Nanobody design against an Enterobacteriaceae DUF1327 domain-containing protein

The target, a DUF1327 domain-containing protein (possibly one domain of it): MYKVKVTYILPEGDLVRVAVCAVKEDGSQIFQMEIQSPYEKGKSLDAYEQAAIEQYISTVSDIAASAQSAPAEPEVAEASAKK

The starting binder, a 126-residue nanobody: EVQLLESGGGLVQAGDSLRLSCAASGRTFSILAYGWFRQAPGKEREFVAAISRDGGSTYYADSVKGRFTISRDNAKNTVYLQMNSLKPEDTAIYYCAADYYLVSSYSRDSDWWDYWGQGTQVTVSS

Co-folded model of the target and the binder:
């Protein structure tokens, strides 16, 4: 069983970097991703975190869906991960 | 942040029905799993029901199975607990909980849920 958590948020110049991972009940963390968003004046840290969690869940779901399909072309799985 | 607000509690008689609502903060509603917990005076908070983020899976404590129904309405950002055939032992403060559980995951352990509402009192008289 897994849930998603933010591990850090780091404003850096014109970007906000948000690290997100999956956590098991035993406390182990896996599959950390860093989501980068453009800095927006007035946007709260909570809004950056929520957007990053949404992107993480979307990405993991796309990877899982691609892994279940036979590739139509040799690069399908990698192209899905990049998008 | 996730913000939850319960409503719909009250005083009812045994055998009555009551529907609790949990309104959730905006854009994260569709990616959250939700649960209902309850706490009677002098007792530990106990699991009542849970619903997966896609709504495809529902889970119930044995004590409420067949009487309570959890559901979600993504258009209204609201989770419901329909409570039928209420008994005096259902008297408790009912709490809505949420977390970013993946797939059909949930926990019956209240310590594994990070986001909670303030609770709504349900009192069932004989």

The site on the target combines a helical face, from Asp46 to Ala64, with the strand and loop segments Met1 to Val4 and Ala22 to Glu25. Residues are numbered sequentially along each chain, not by antibody convention, and CDR1 to CDR3 are the nanobody's binding loops. Nothing here is measured: structures and binding outcomes alike are computed. Each candidate is made from, and compared with, the best design so far, called the incumbent.

1. What follows from phenylalanine in place of both Tyr34 and Tyr101, with leucine in place of Val103? Predicted affinity is higher, and this candidate becomes the incumbent. The starting nanobody has no reliable placement, but now its Phe101 rests against target Met1 and Lys3, and its Leu103 grazes target Val60 and Ala64. Binder Phe34 makes no steady contact. A more hydrophobic CDR3 plausibly suits these surfaces, though no single mutation can take the credit.

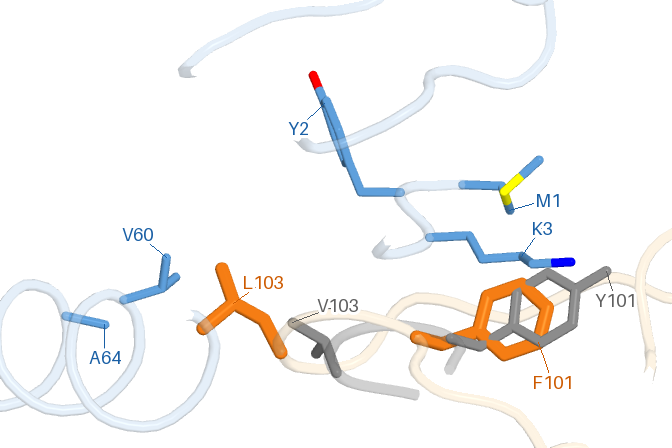
Phenylalanine in place of Tyr101 and leucine in place of Val103, with old side chains gray, new ones orange, and target Met1, Lys3, Val60 and Ala64 blue. Here and below, any dashes link polar atoms that lie close in one sampled model; the text goes by what most predictions agree on, which may be fewer bonds.

2. How does the binder fare with lysine in place of Arg53, tyrosine in place of Leu102 and arginine in place of Ser105? Predicted affinity is far lower, with no dependable pose. In the incumbent, Arg53 hydrogen-bonds to target Ser61, Ser105 to the backbone of target Tyr2, and Leu102 nestles among target Tyr2, Val4, Tyr56, Ile57 and Val60. Tyrosine may be too large for that hydrophobic pocket, and arginine may crowd the target's N-terminus.

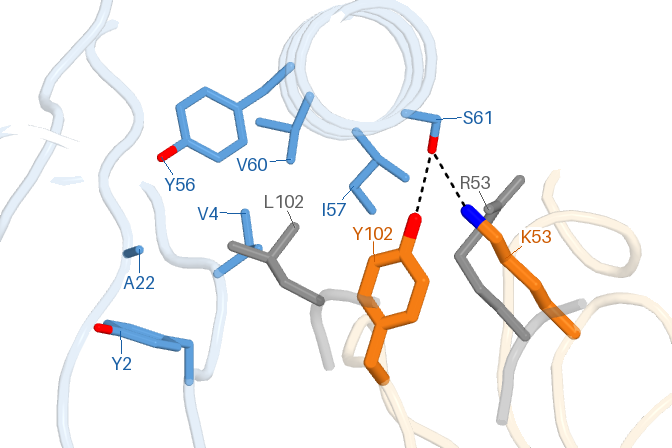
Tyrosine in place of Leu102 and lysine in place of Arg53, with target Tyr2, Val4, Tyr56 and Ser61.

3. What about histidine in place of Arg53 and glycine in place of Ser105? This candidate has higher predicted affinity, and both mutations are kept. The old hydrogen bonds disappear: His53 only brushes target Ile57 and Ser61, and Gly105 scarcely meets target Met1. However, binder Ser107 gains a hydrogen bond to target Glu25, and binder Trp112 settles against target Lys24. Glycine's flexibility may let CDR3 adjust, but histidine's share cannot be separated.

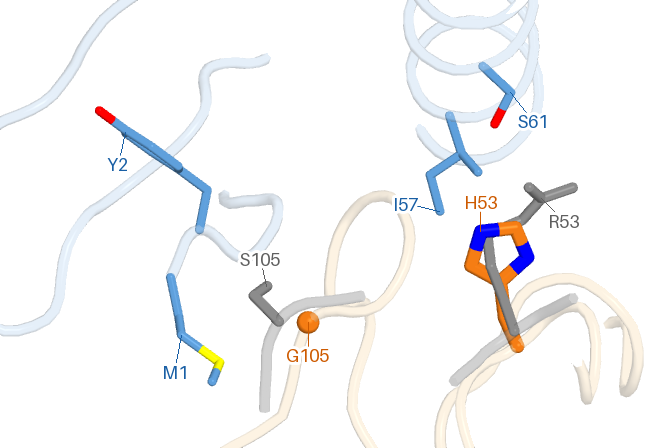
Histidine in place of Arg53 and glycine in place of Ser105, with target Met1, Tyr2, Ile57 and Ser61.

4. What is the effect of lysine in place of Arg27 and histidine in place of Ile31, both in CDR1? They lower predicted affinity. Arg27 forms salt bridges with target Asp46 and Glu49, whereas lysine merely grazes target Glu54, suggesting that positive charge alone cannot replace arginine's broad guanidinium group. His31 keeps contact with target Glu54 and Ile57. Elsewhere, packing is lost between binder Leu102 and target Tyr2, and between binder Leu103 and target Ala64.

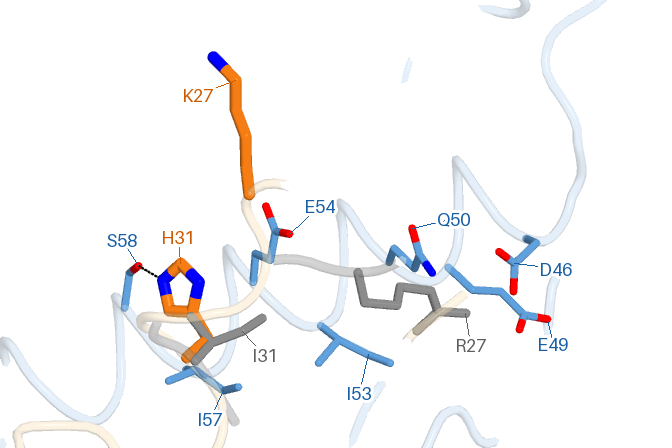
Histidine in place of Ile31 and lysine in place of Arg27, with target Asp46, Glu49, Glu54 and Ile57.

5. How does CDR3 respond to isoleucine in place of Leu103, proline in place of Ser107 and tyrosine in place of Asp114? Predicted affinity is much lower, and the binder cannot be placed reliably. The incumbent's Leu103 lies against target Val60 and Ala64, its Ser107 bonds to target Glu25, and its Asp114 forms a salt bridge with target Lys3. Removing that charge pair or stiffening the loop with proline could be responsible.

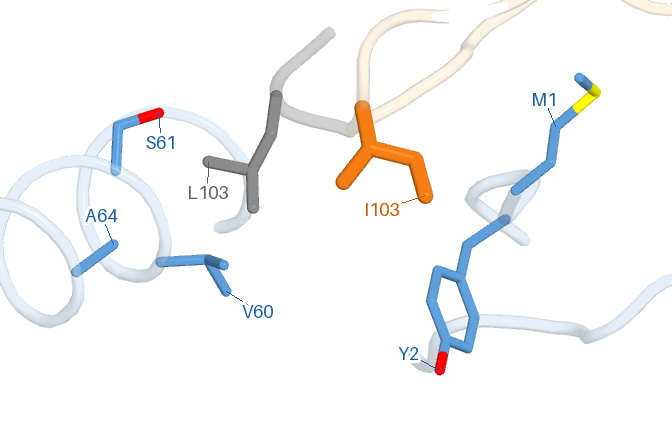
Isoleucine in place of Leu103, with target Val60, Ser61 and Ala64.

6. What comes of valine in place of Leu102 and aspartate in place of Gly105? The result is lower predicted affinity. Val102 keeps the backbone hydrogen bond and packing with target Tyr2 but loses target Val4, Tyr56, Ile57 and Val60. Binder Ile31, Leu103 and Tyr106 also lose packing. Asp105 meets target Met1 and bonds to the backbone of target Tyr2, apparently too little to offset an underfilled pocket.

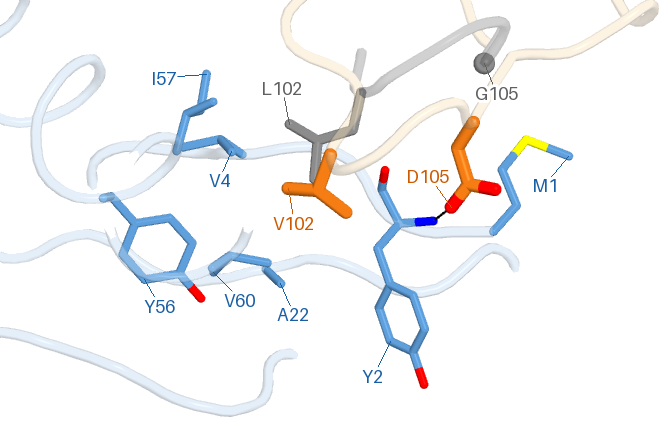
Valine in place of Leu102 and aspartate in place of Gly105, with target Met1, Tyr2, Val4 and Tyr56.

7. What do serine in place of Gly26 and isoleucine in place of Arg27 do? Predicted affinity comes out lower. Binder position 26 skims target Gln50 either way. Ile27, however, cannot form arginine's salt bridges with target Asp46 and Glu49, and hardly reaches Gln50. Leaving that acidic patch without its positive partner is the likely cost.

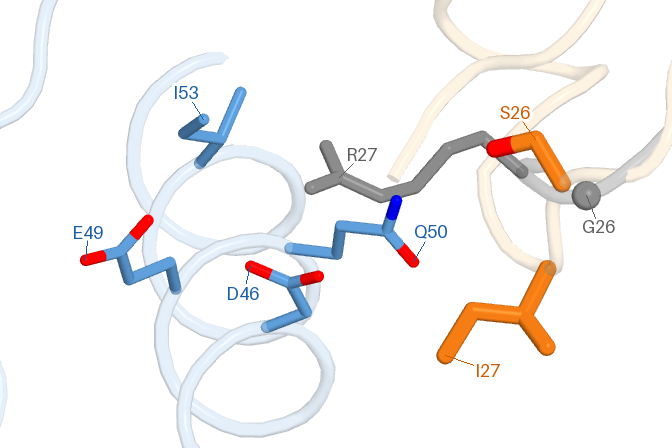
Isoleucine in place of Arg27 and serine in place of Gly26, with target Asp46, Glu49 and Gln50.

8. How do isoleucine in place of Tyr106 and alanine in place of Ser107 compare with the incumbent? Predicted affinity is higher, and both are carried forward. Ile106 touches target Met1 more lightly than tyrosine does, while Ala107 trades the hydrogen bond to target Glu25 for packing against Met1. Binder Phe101 and Trp112 also close on that methionine, although Trp112 leaves target Lys24 and binder Ile31 leaves target Ile57. Nonpolar packing around the methionine may outweigh these losses.

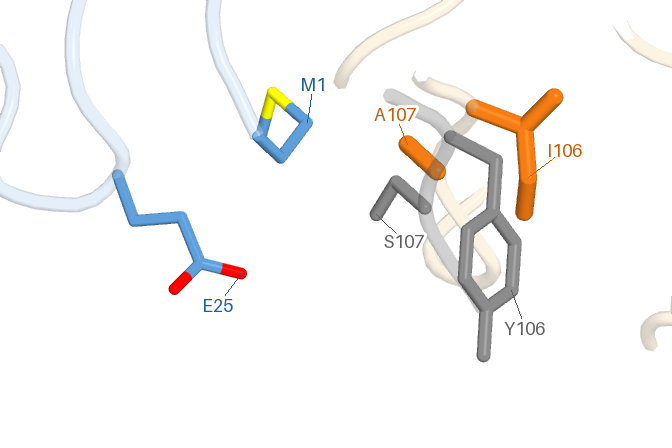
Alanine in place of Ser107 and isoleucine in place of Tyr106, with target Met1 and Glu25.

9. What happens with tryptophan in place of Phe101 and isoleucine in place of Leu102? The pair gives far lower predicted affinity. Trp101 adds contact with target Tyr2, and binder Thr28 gains a hydrogen bond to target Glu54. But Ile102, while keeping its backbone bond, loses target Tyr56 and Val60, and binder Trp112 loses target Met1. Isoleucine branches closer to the backbone and may fit the pocket poorly, while the larger ring may disturb its neighbours.

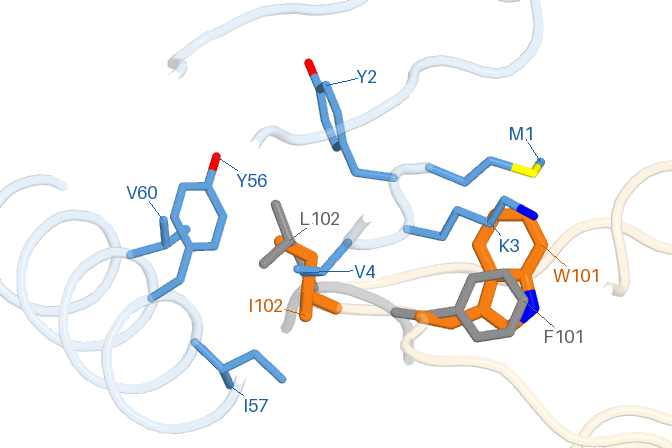
Isoleucine in place of Leu102 and tryptophan in place of Phe101, with target Met1, Tyr2, Tyr56 and Val60.

10. And threonine in place of Ser52, tryptophan in place of Phe101 and valine in place of Leu102? Predicted affinity is much lower, and no convincing pose emerges. Ser52, in CDR2, has no steady target contact, so suspicion falls on the other mutations. Both appear in earlier candidates that lose packing, and they alter the residues facing target Met1, Lys3 and the pocket.

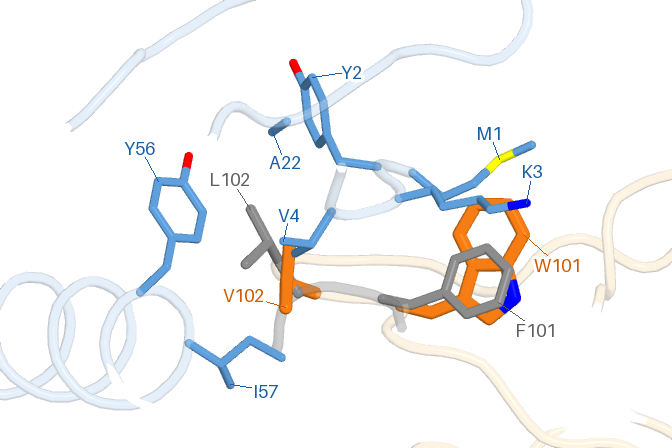
Valine in place of Leu102 and tryptophan in place of Phe101, with target Met1, Lys3, Val4 and Tyr56.

11. Where do arginine in place of Tyr100, threonine in place of Leu102 and serine in place of Leu103 lead? To far lower predicted affinity and an uncertain placement. In the incumbent, Tyr100 pairs backbones with target Val4 and covers target Val4, Ile53 and Ile57, Leu102 fills the pocket, and Leu103 only skims target Ser61 and Ala64. Polar replacements probably suit this largely hydrophobic surface poorly.

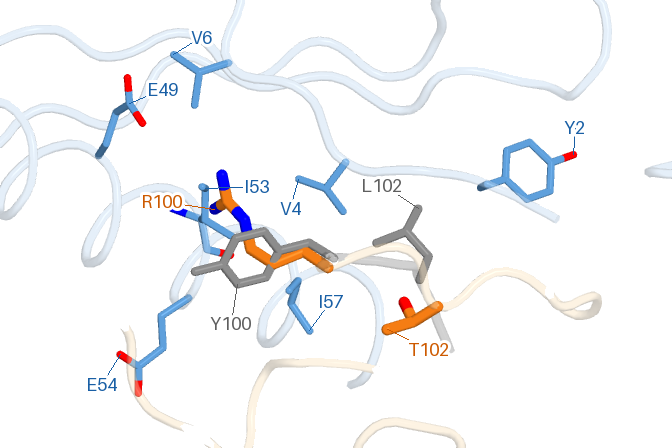
Arginine in place of Tyr100 and threonine in place of Leu102, overlaid on the incumbent's pose, with target Tyr2, Val4, Ile53 and Ile57.

12. What results from phenylalanine in place of Gly26, isoleucine in place of Asp99 and asparagine in place of Asp114? Predicted affinity is sharply lower, without a trustworthy pose. Both binder aspartates form salt bridges with target Lys3, and neither replacement is charged, which likely matters. Phenylalanine also adds bulk where Gly26 just brushes target Asp46 and Gln50.

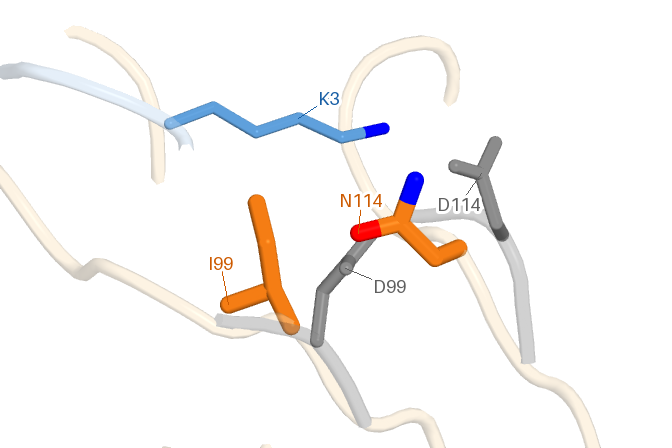
Isoleucine in place of Asp99 and asparagine in place of Asp114, overlaid on the incumbent's pose, with target Lys3.

13. How about isoleucine in place of Leu103 with proline in place of Asp114? This candidate's predicted affinity is far lower, and its position is unresolved. Leu103 has only glancing contact with the target helix, so the missing salt bridge to target Lys3, or proline's backbone constraint, seems the likelier cause. Isoleucine, also present in candidate 5, cannot be ruled out.

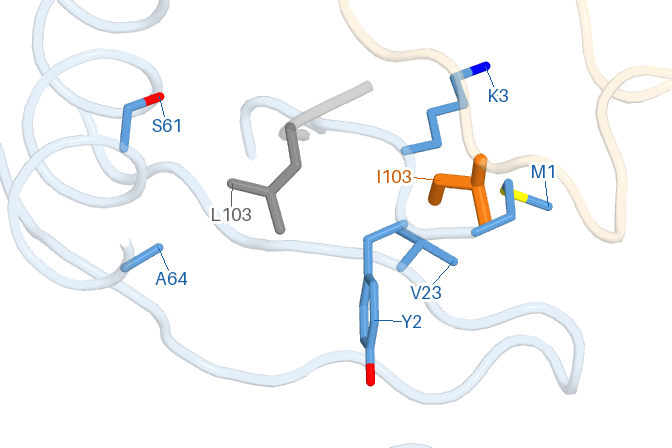
Isoleucine in place of Leu103, overlaid on the incumbent's pose, with target Met1, Tyr2, Ser61 and Ala64.

14. What if the binder has valine in place of Tyr100 and glutamate in place of Leu102? Much lower predicted affinity follows, with no settled pose. Valine offers less surface than tyrosine to target Val4, Ile53 and Ile57. Glutamate would bury a charge in leucine's hydrophobic pocket, which is probably costly.

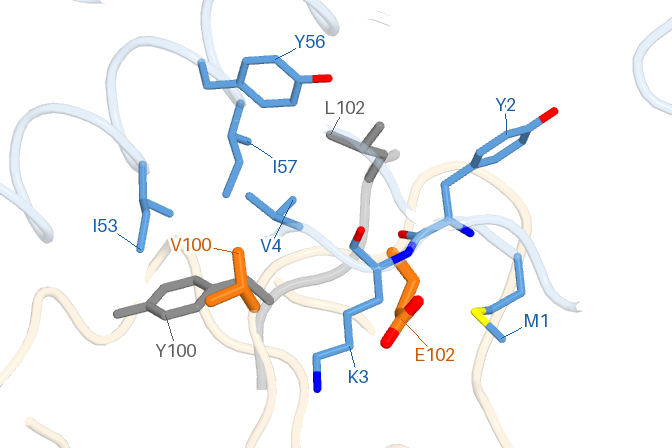
Glutamate in place of Leu102 and valine in place of Tyr100, overlaid on the incumbent's pose, with target Val4, Ile53, Tyr56 and Ile57.

15. How do aspartate in place of Phe101 and valine in place of both Leu102 and Ile106 fare? Predicted affinity is far lower, and no reliable complex appears. Aspartate might seem a match for target Lys3, but it removes the ring lying against that lysine and target Met1. Val102 probably underfills the pocket, while Ile106 has only a faint contact with the methionine to lose.

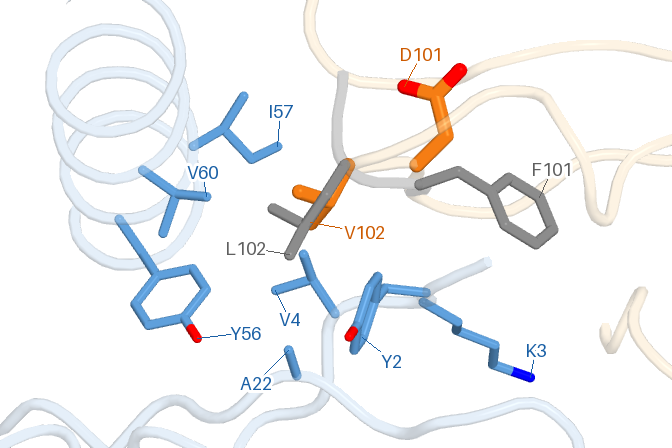
Valine in place of Leu102 and aspartate in place of Phe101, with target Tyr2, Lys3, Val4 and Tyr56.

16. What is the outcome of isoleucine in place of Phe101 and histidine in place of Leu102? They leave predicted affinity much lower and the pose undetermined. Isoleucine lacks the flat face that Phe101 presents to target Met1 and Lys3, and histidine brings a polar ring to the pocket. Either could explain the loss.

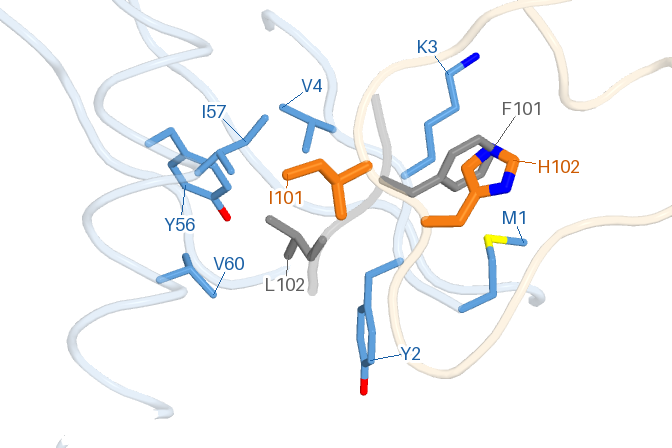
Histidine in place of Leu102 and isoleucine in place of Phe101, overlaid on the incumbent's pose, with target Met1, Lys3, Tyr56 and Val60.

The best design overall is candidate 8: EVQLLESGGGLVQAGDSLRLSCAASGRTFSILAFGWFRQAPGKEREFVAAISHDGGSTYYADSVKGRFTISRDNAKNTVYLQMNSLKPEDTAIYYCAADYFLLSGIARDSDWWDYWGQGTQVTVSS

It carries Phe34, His53, Phe101, Leu103, Gly105, Ile106 and Ala107, accumulated through candidates 1, 3 and 8. Its predicted affinity is far higher than the starting design's, and its interface is modelled with moderate confidence.

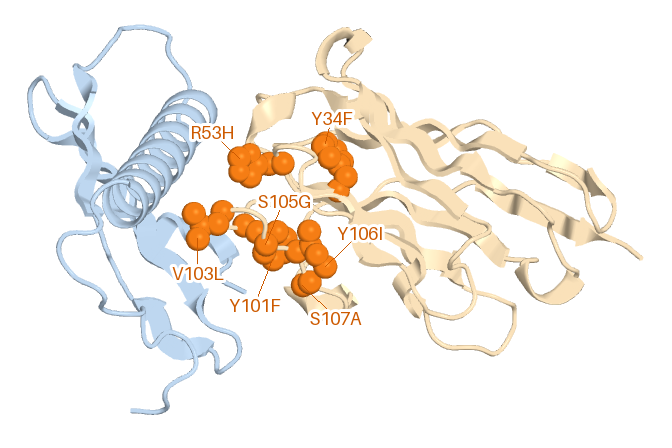
The whole final complex, with the target pale blue, the binder pale orange and side chains that differ from the start as orange spheres.

The predictions favor a CDR3 that runs along the target's N-terminal segment, with binder Tyr100 and Leu102 making backbone hydrogen bonds to target Val4 and Tyr2 while their side chains reach the helix. That suggests an aromatic residue at 100 and leucine at 102. Around target Met1, they favor nonpolar packing from binder Phe101, Ala107 and Trp112. Charge pairs complete the interface: binder Asp99 and Asp114 with target Lys3, and binder Arg27 with target Asp46 and Glu49.

Because the mutations come in groups, these individual preferences remain inferences. Still, every candidate that replaces binder Leu102, Phe101, Tyr100, Arg27 or either of those aspartates has lower predicted affinity. The predictions therefore argue against shorter, bulkier, differently branched or polar side chains at 102, against removing the rings at 100 and 101, and against giving up the salt bridges.